# Mutations in a nanobody designed against LURP-one-related 7

A loop phenylalanine, set among lysines and hydrophobic side chains, distinguished the modelled site on the target, Protein LURP-one-related 7 from Arabidopsis thaliana.

Target sequence: MADSETPYHPDPEDLRRIPVDLFASKKLPGLSSGDLGFADSSEHLVFILRKSSSSLKSLLDSSGVPLFSISRLHNGVWELHKGDVEKRKDLVLTVKRTSKRFSKTESEVSFAGESSENLVIKGVPFQKSCTIYSQDSIVAQTSLMYKLRQIYVGRSKFRLTIFPGSIDHSLVVAMVAIFLQG

Starting nanobody (VHH): ELQLVESGGGLVQAGGSLTVSCAASGFTFDDYAMGWSRQAPGKERELVAGITSGGSTYYADTVKGRFTISRDNAKNTLYLQMNSLKPEDTAMYYCATDEYFGSWSDFDYWGQGTQVTVSG

In silico complex, binder last:
């Protein structure tokens, strides 16, 4: 499939859409020092995570335009707001840890103003292990690179696979970033 | 400038206990994942324990139930309490950190290490 655009986009059942892989790395073309980039398989930046202050991070698009601000409250709940850290707008979602057993952690994502069911995130944050569920369906999942794939490990911190669905990829990346920090 | 300084290593008898610590400076400690790795002569470096900025912990299977990682954000200090020590725990122990996410091979910054030797 050489063409990145198609003139036809059938409904999800007919398309059998392909999962999207993003690779998290600090060493990518065009990435500023101190940022974490999420790139496609060709190393083209898609999202940038940037530290704005000790308690605030920004998720940016590939052009550096602010999409979301990520902040942690004193009670340990994480908030995602639209816009830049300087001009935060509407609350989009919150993430709250609901379970911790040894290294295994479970968190719940609650969308502001939505009537849909919450999402659940399960994994081992320190191991970059993270799976996002919508009820029984997997929305996204991280993968660690094995030692046998040292070239990837030396350039990428982890791989994020986003499965076909209705949830915006920038929101998925934000949720992963939150979960793996907490 | 980021610095990590380990201390507390030494010689201990099998079955004994020891705490190693890591003093950190030059960065906002609370924002960083921290970890302990070890390397025995002739062996690969092994992640022993880790702790995220949010407090989630990880332990290698070889040390679960015997080792406890903790952090004191007020003192910018990382600890590893090691109980029921075995000769196999003999290694150089390194403090390590990463701003966003830690893992076995992805730590960006390392200390000089402190030697732990378990005899008997």
């Amino acid at each position: 499939m050489a063409d990145s655009e198609t003139p036809y986009h059938p409904d999800p059942e007919d398309l059998r859409r392909i999962p999207v892989d993003l690779f998290a790395s600090k060493k990518l073309p065009g990435l500023s020092s101190g940022d974490l980039g999420f790139a496609d398989s060709s190393e083209h930046l898609v999202f940038i995570l940037r530290k704005s202050s000790s308690s605030l991070k920004s998720l940016l698009d590939s052009s550096g335009v602010p999409l979301f601000s990520i902040s942690r409250l004193h009670n340990g709940v994480w908030e995602l707001h639209k816009g830049d850290v300087e001009k935060r707008k509407d609350l989009v979602l919150t993430v709250k840890r609901t379970s911790k057993r040894f290294s295994k952690t479970e968190s719940e994502v609650s969308f502001a103003g939505e009537s849909s069911e919450n999402l659940v995130i399960k994994g081992v944050p320190f191991q970059k292990s993270c799976t996002i569920y919508s009820q029984d369906s997997i929305v996204a999942q991280t993968s660690l690179m094995y030692k046998l794939r040292q070239i990837y490990v030396g350039r990428s911190k982890f791989r994020l696979t986003i499965f076909p669905g209705s949830i915006d990829h920038s929101l998925v990346v934000a949720m992963v970033a939150i979960f793996l920090q907490g | 400038e980021l610095q990590l300084v380990e201390s507390g290593g030494g010689l201990v008898q099998a079955g004994g206990s020891l705490t190693v610590s890591c003093a950190a400076s030059g960065f906002t400690f609370d924002d960083y994942a921290m970890g302990w790795s070890r390397q025995a002569p002739g062996k690969e470096r092994e992640l022993v324990a880790g702790i995220t900025s949010g407090g989630s912990t990880y332990y290698a299977d070889t040390v679960k139930g015997r080792f406890t990682i903790s952090r004191d954000n007020a003192k910018n200090t990382l600890y590893l309490q090691m109980n029921s020590l075995k000769p196999e725990d003999t290694a150089m122990y390194y403090c390590a950190t990463d701003e966003y996410f830690g893992s076995w091979s992805d730590f960006d910054y390392w200390g000089q290490g402190t030697q732990v030797t378990v005899s008997g």

That phenylalanine, target F126, lay against binder L47, T52, Y58 and F107. In the binder's CDR3 loop, Y100 and F101 reached target L36 and its neighbours. All structures and binding effects here were computed, making them plausible estimates rather than measurements. Numbering is sequential along each chain, and each mutant was built on and compared with the current lead.

## 1. T97A/Y100L/S103E

T97A/Y100L/S103E was a better predicted binder and became the current lead. Binder L100 gave up tyrosine's hydrogen bond to the target G34 backbone and its contact with L49, but kept L36 and K57 and added K26. Binder E103 lost serine's hydrogen bond to target K128, and position 97 had no lasting contact either way. Although binder T52 gained a hydrogen bond to target Q181, the contacts did not readily explain the improvement.

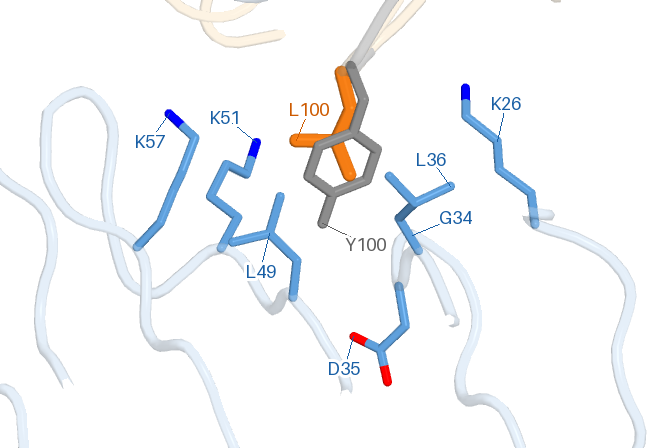
Binder Y100L, with the old side chain gray, the new one orange, and target residues including G34, L36 and K57 blue. Dashes in these pictures mark polar contacts in a single prediction; only those that persist from model to model count as bonds in the text.

## 2. A97K/L100Y/D106S

Computed binding went down with A97K/L100Y/D106S, and the mutant was dropped. Binder L100 had rested against target K26, L36 and K57, but the mutant could not be placed reliably, leaving the cause unresolved.

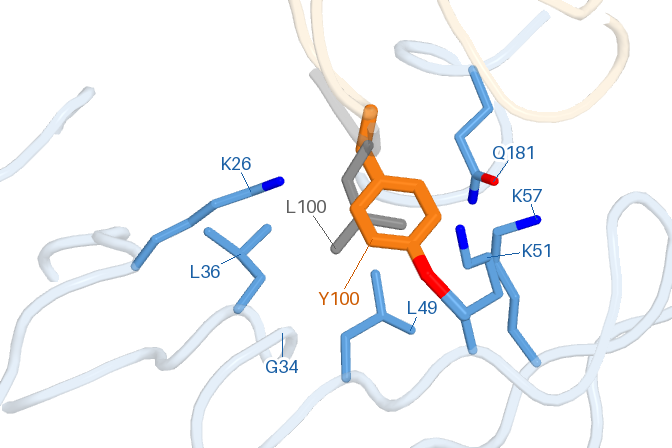
Binder L100Y with target K26, L36, L49 and K57.

## 3. D106T

D106T left predicted binding about the same and was not kept. The binder's aspartate had only grazed target K157, and threonine found no stable partner, suggesting that this charge contributed little.

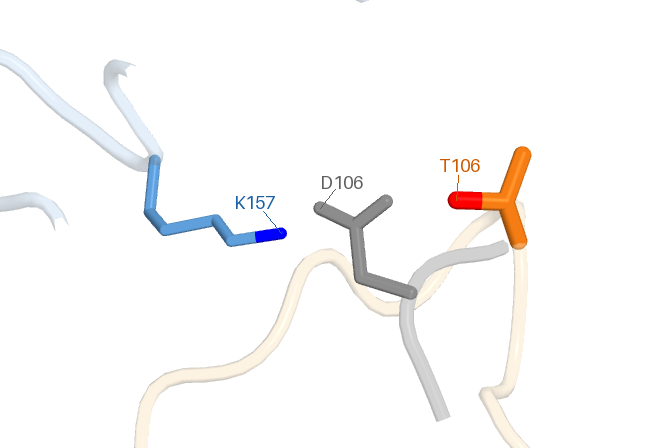
Binder D106T with target K157.

## 4. E99Y/S105T

The E99Y/S105T mutant was expected to be a stronger binder and took over as the current lead. Binder Y99 lost glutamate's salt bridge to target K51 but lay against K51 and G34, and its backbone hydrogen-bonded to target K26. Binder position 105 stayed out of steady contact, so the tyrosine was the likelier contributor, though it was not tested alone.

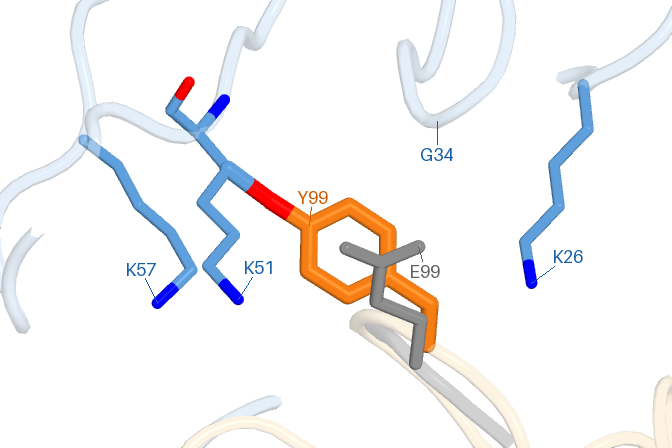
Binder E99Y with target K26, G34 and K51.

## 5. S53W/D98Q/G102E

S53W/D98Q/G102E was a far poorer predicted binder and was discarded. In the current lead, binder S53 hydrogen-bonded to target R72 and Q181, binder D98 paired with target K26, and the binder G102 backbone bonded to target K128. The mutant's placement was too uncertain to assign contacts. Added bulk, a lost charge pair or the loss of glycine's flexibility could each have been responsible.

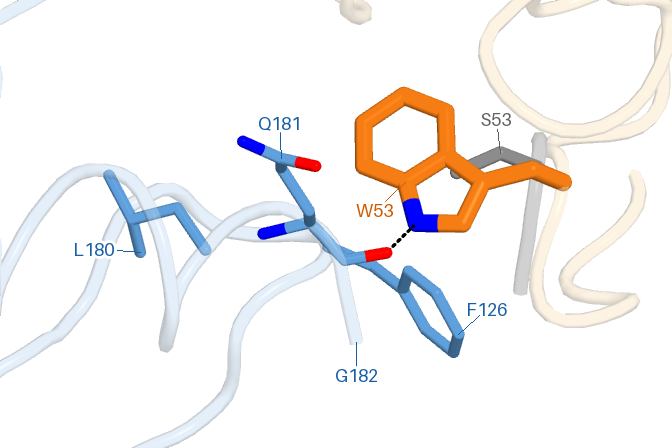
Binder S53W, with the old binder laid onto the new pose, and target F126, L180, Q181 and G182.

## 6. T52L/W104F

With T52L/W104F, computed binding fell, and the current lead stood. Binder L52 still touched target P125 and F126 but lacked the hydroxyl that had bonded to the Q181 backbone. Nearby in CDR2, binder S53 and T57 also lost hydrogen bonds. These losses may have outweighed the new contact between binder F104 and target L144.

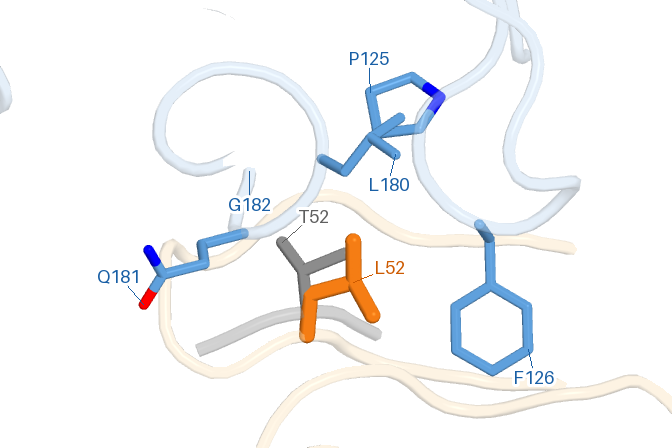
Binder T52L with target P125, F126 and Q181.

## 7. Y99Q/L100Y/T105S

Y99Q/L100Y/T105S was a slightly better predicted binder and was carried forward. Binder L100 had touched target L49 and K57; tyrosine extended this to G34, D35 and L36 and hydrogen-bonded to the G34 and L49 backbones. A ring with a polar tip plausibly suited this mix of hydrophobic side chains and exposed backbone. Binder Q99 exchanged the earlier contacts at its position for a hydrogen bond to target G34, while binder S105 had no regular partner.

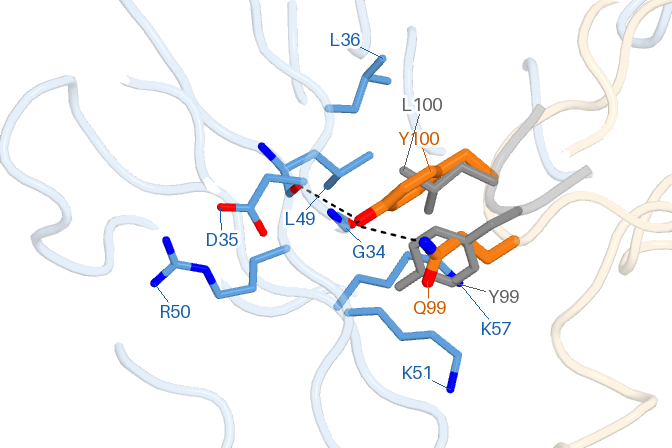
Binder L100Y and Y99Q with target G34, D35, L36, L49 and K57.

## 8. F101W/W104Y

F101W/W104Y was expected to be a weaker binder and was set aside. Binder F101 had nestled among target L36, K128, F158, A177, L180 and Q181. Tryptophan lost A177 and Q181, perhaps because its larger ring fitted this largely hydrophobic patch less well. Binder Y104 merely brushed target G154, although its share in the outcome was not isolated.

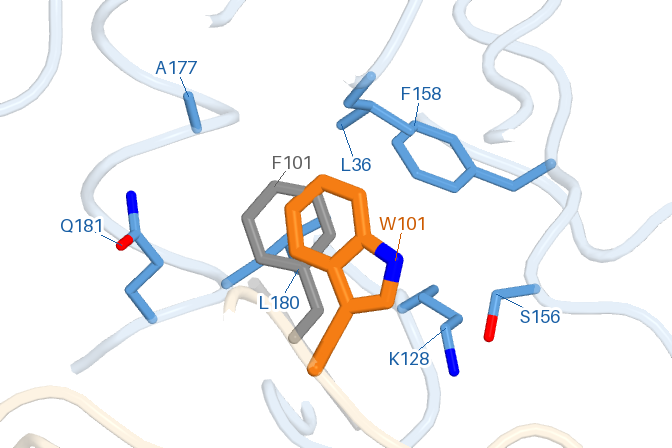
Binder F101W with target L36, F158, A177, L180 and Q181.

## 9. S53E/G55W/W104F

Computed binding was essentially unchanged by S53E/G55W/W104F, which was not adopted. Binder E53 traded hydrogen bonds with target R72 and Q181 for a salt bridge to K57. Binder W55 retained the backbone bond to target K100, and binder F104 picked up target Q127, L144 and Y146. Gains and losses may have cancelled.

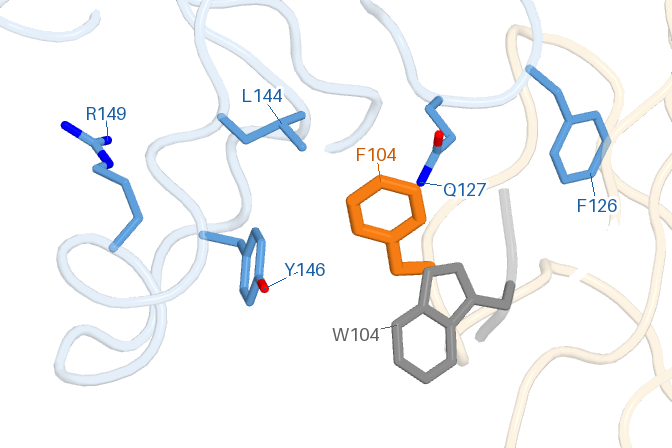
Binder W104F with target Q127, L144 and Y146.

## 10. Q99E/Y100I/F107Y

Q99E/Y100I/F107Y gave a poorer predicted binder and was rejected. Binder I100 touched only target L36 and L49, and its nonpolar side chain could not replace tyrosine's hydrogen bonds. Binder E99 lost the bond to target G34, whereas binder Y107 stayed against target F126. Reduced contact around target G34 was a plausible cause.

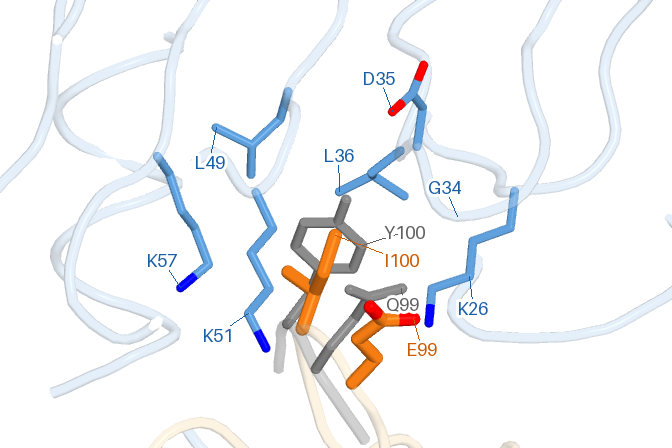
Binder Y100I and Q99E with target G34, L36, L49 and K57.

## 11. Q99S/E103D/D106E

Predicted binding declined with Q99S/E103D/D106E, so the current lead was retained. The binder's shorter S99 and D103 lost, respectively, the hydrogen bond to target G34 and the salt bridge to target K128. Binder F101 and F107 also lost contact with target F158 and F126. New contacts, including a salt bridge from binder E106 to target K27, apparently did not compensate.

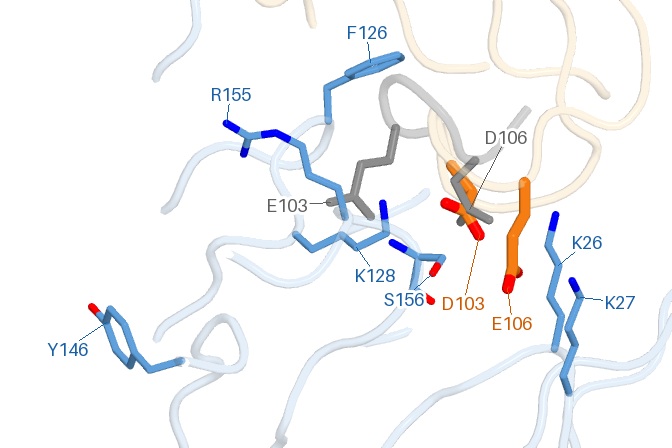
Binder E103D and D106E with target K27, K128 and S156.

## 12. S53E/Y100W/W104L/S105Y

Computed binding went up sharply with S53E/Y100W/W104L/S105Y, making it the current lead. Binder W100 kept the hydrogen bond to target G34 and spread across L36, L49, R50, K51 and K57, as suits a broad ring bearing a hydrogen-bond donor. Binder E53 formed salt bridges with target K57 and R72 while preserving the backbone bond to Q181. Binder Y105 reached target R149, and binder L104 made no lasting contact. No mutation could be credited alone, and S53E had already appeared in a mutant with no net gain.

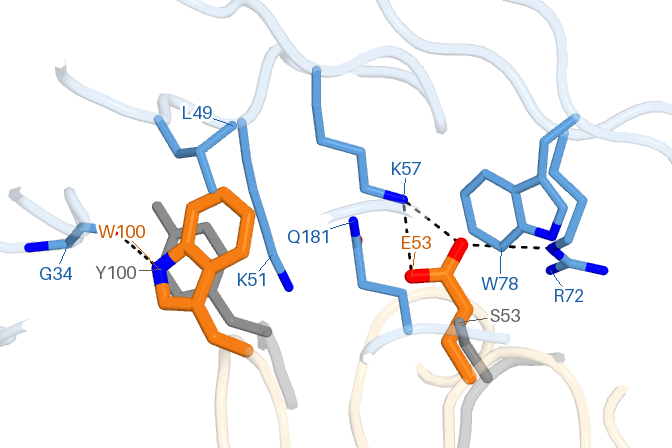
Binder Y100W and S53E with target G34, L49, K51, K57 and R72.

## 13. I51L/S56I/W100Q

The I51L/S56I/W100Q mutant was expected to bind more weakly and was not kept. Binder Q100 hydrogen-bonded to target G34, L49 and K57 but lost L36, R50 and K51, suggesting that polar bonds could not replace hydrophobic packing. However, binder I56 also lost serine's hydrogen bonds to target R97 and G182, and binder E53 lost its bridge to target R72. Binder position 51 remained marginal to the interface.

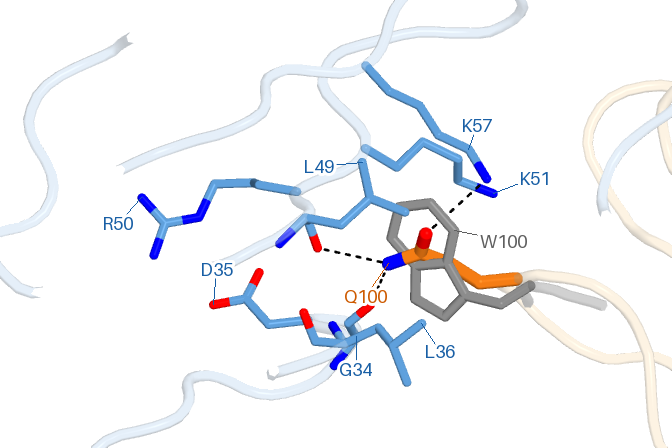
Binder W100Q with target G34, L36, L49 and K57.

## 14. D30S/Q99E/Y105S

D30S/Q99E/Y105S was a slightly poorer predicted binder and did not replace the current lead. Binder E99 preserved the backbone bond to target K51, but binder S105 no longer reached target R149, and binder S30 lost a faint contact with target R72. The salt bridges of binder E53 also disappeared, which may have contributed.

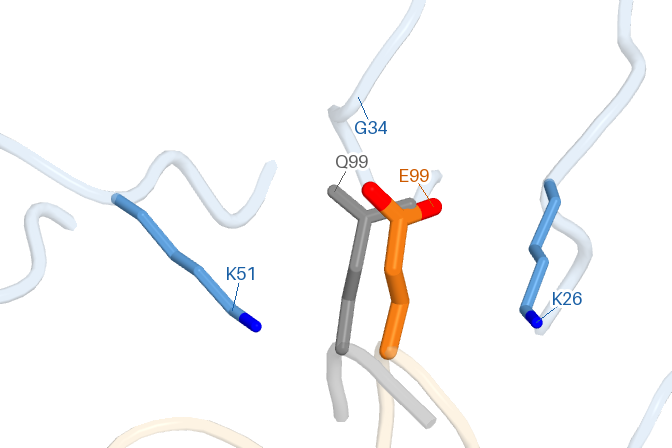
Binder Q99E with target K26, G34 and K51.

## The resulting design and the target's preferences

Mutant 12 was the best overall, a far better predicted binder than the starting nanobody, with a confidently modelled interface. Relative to the start, it carried S53E/T97A/E99Q/Y100W/S103E/W104L/S105Y.

Final sequence: ELQLVESGGGLVQAGGSLTVSCAASGFTFDDYAMGWSRQAPGKERELVAGITEGGSTYYADTVKGRFTISRDNAKNTLYLQMNSLKPEDTAMYYCAADQWFGELYDFDYWGQGTQVTVSG

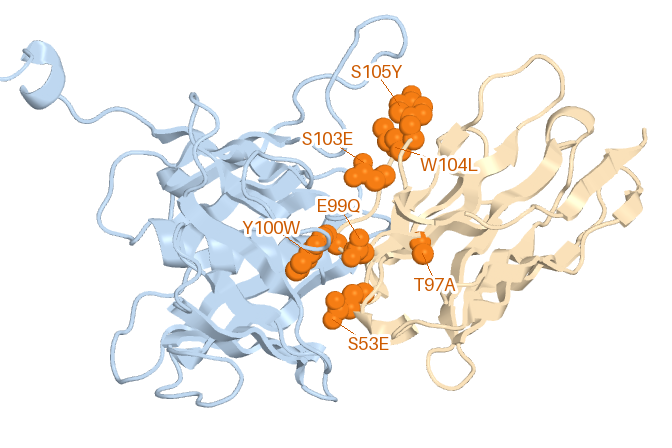
The final complex, with the target pale blue, the binder pale orange, and side chains that differ from the start as orange spheres.

The predictions favored an aromatic pair in the binder's CDR3: tryptophan at 100, covering target L36 and L49 while bonding to G34, and phenylalanine at 101, against target F158, A177 and L180. In CDR2 they favored small hydroxyl-bearing residues at 52 and 56, bonded to the backbone of target Q181 and G182. Binder L47, Y58 and F107 supplied hydrophobic surface for target F126. Acidic side chains matched the surrounding positive charges, with binder E53 facing target K57 and R72, and binder D98, E103 and D108 facing target K26.

The predictions disfavored mutants with tryptophan at binder position 53 or 101, isoleucine or glutamine at 100, aliphatic residues at 52 or 56, lysine at 97, or replacements of D98 and G102. Because each of these came with other mutations, the individual preferences remained inferences.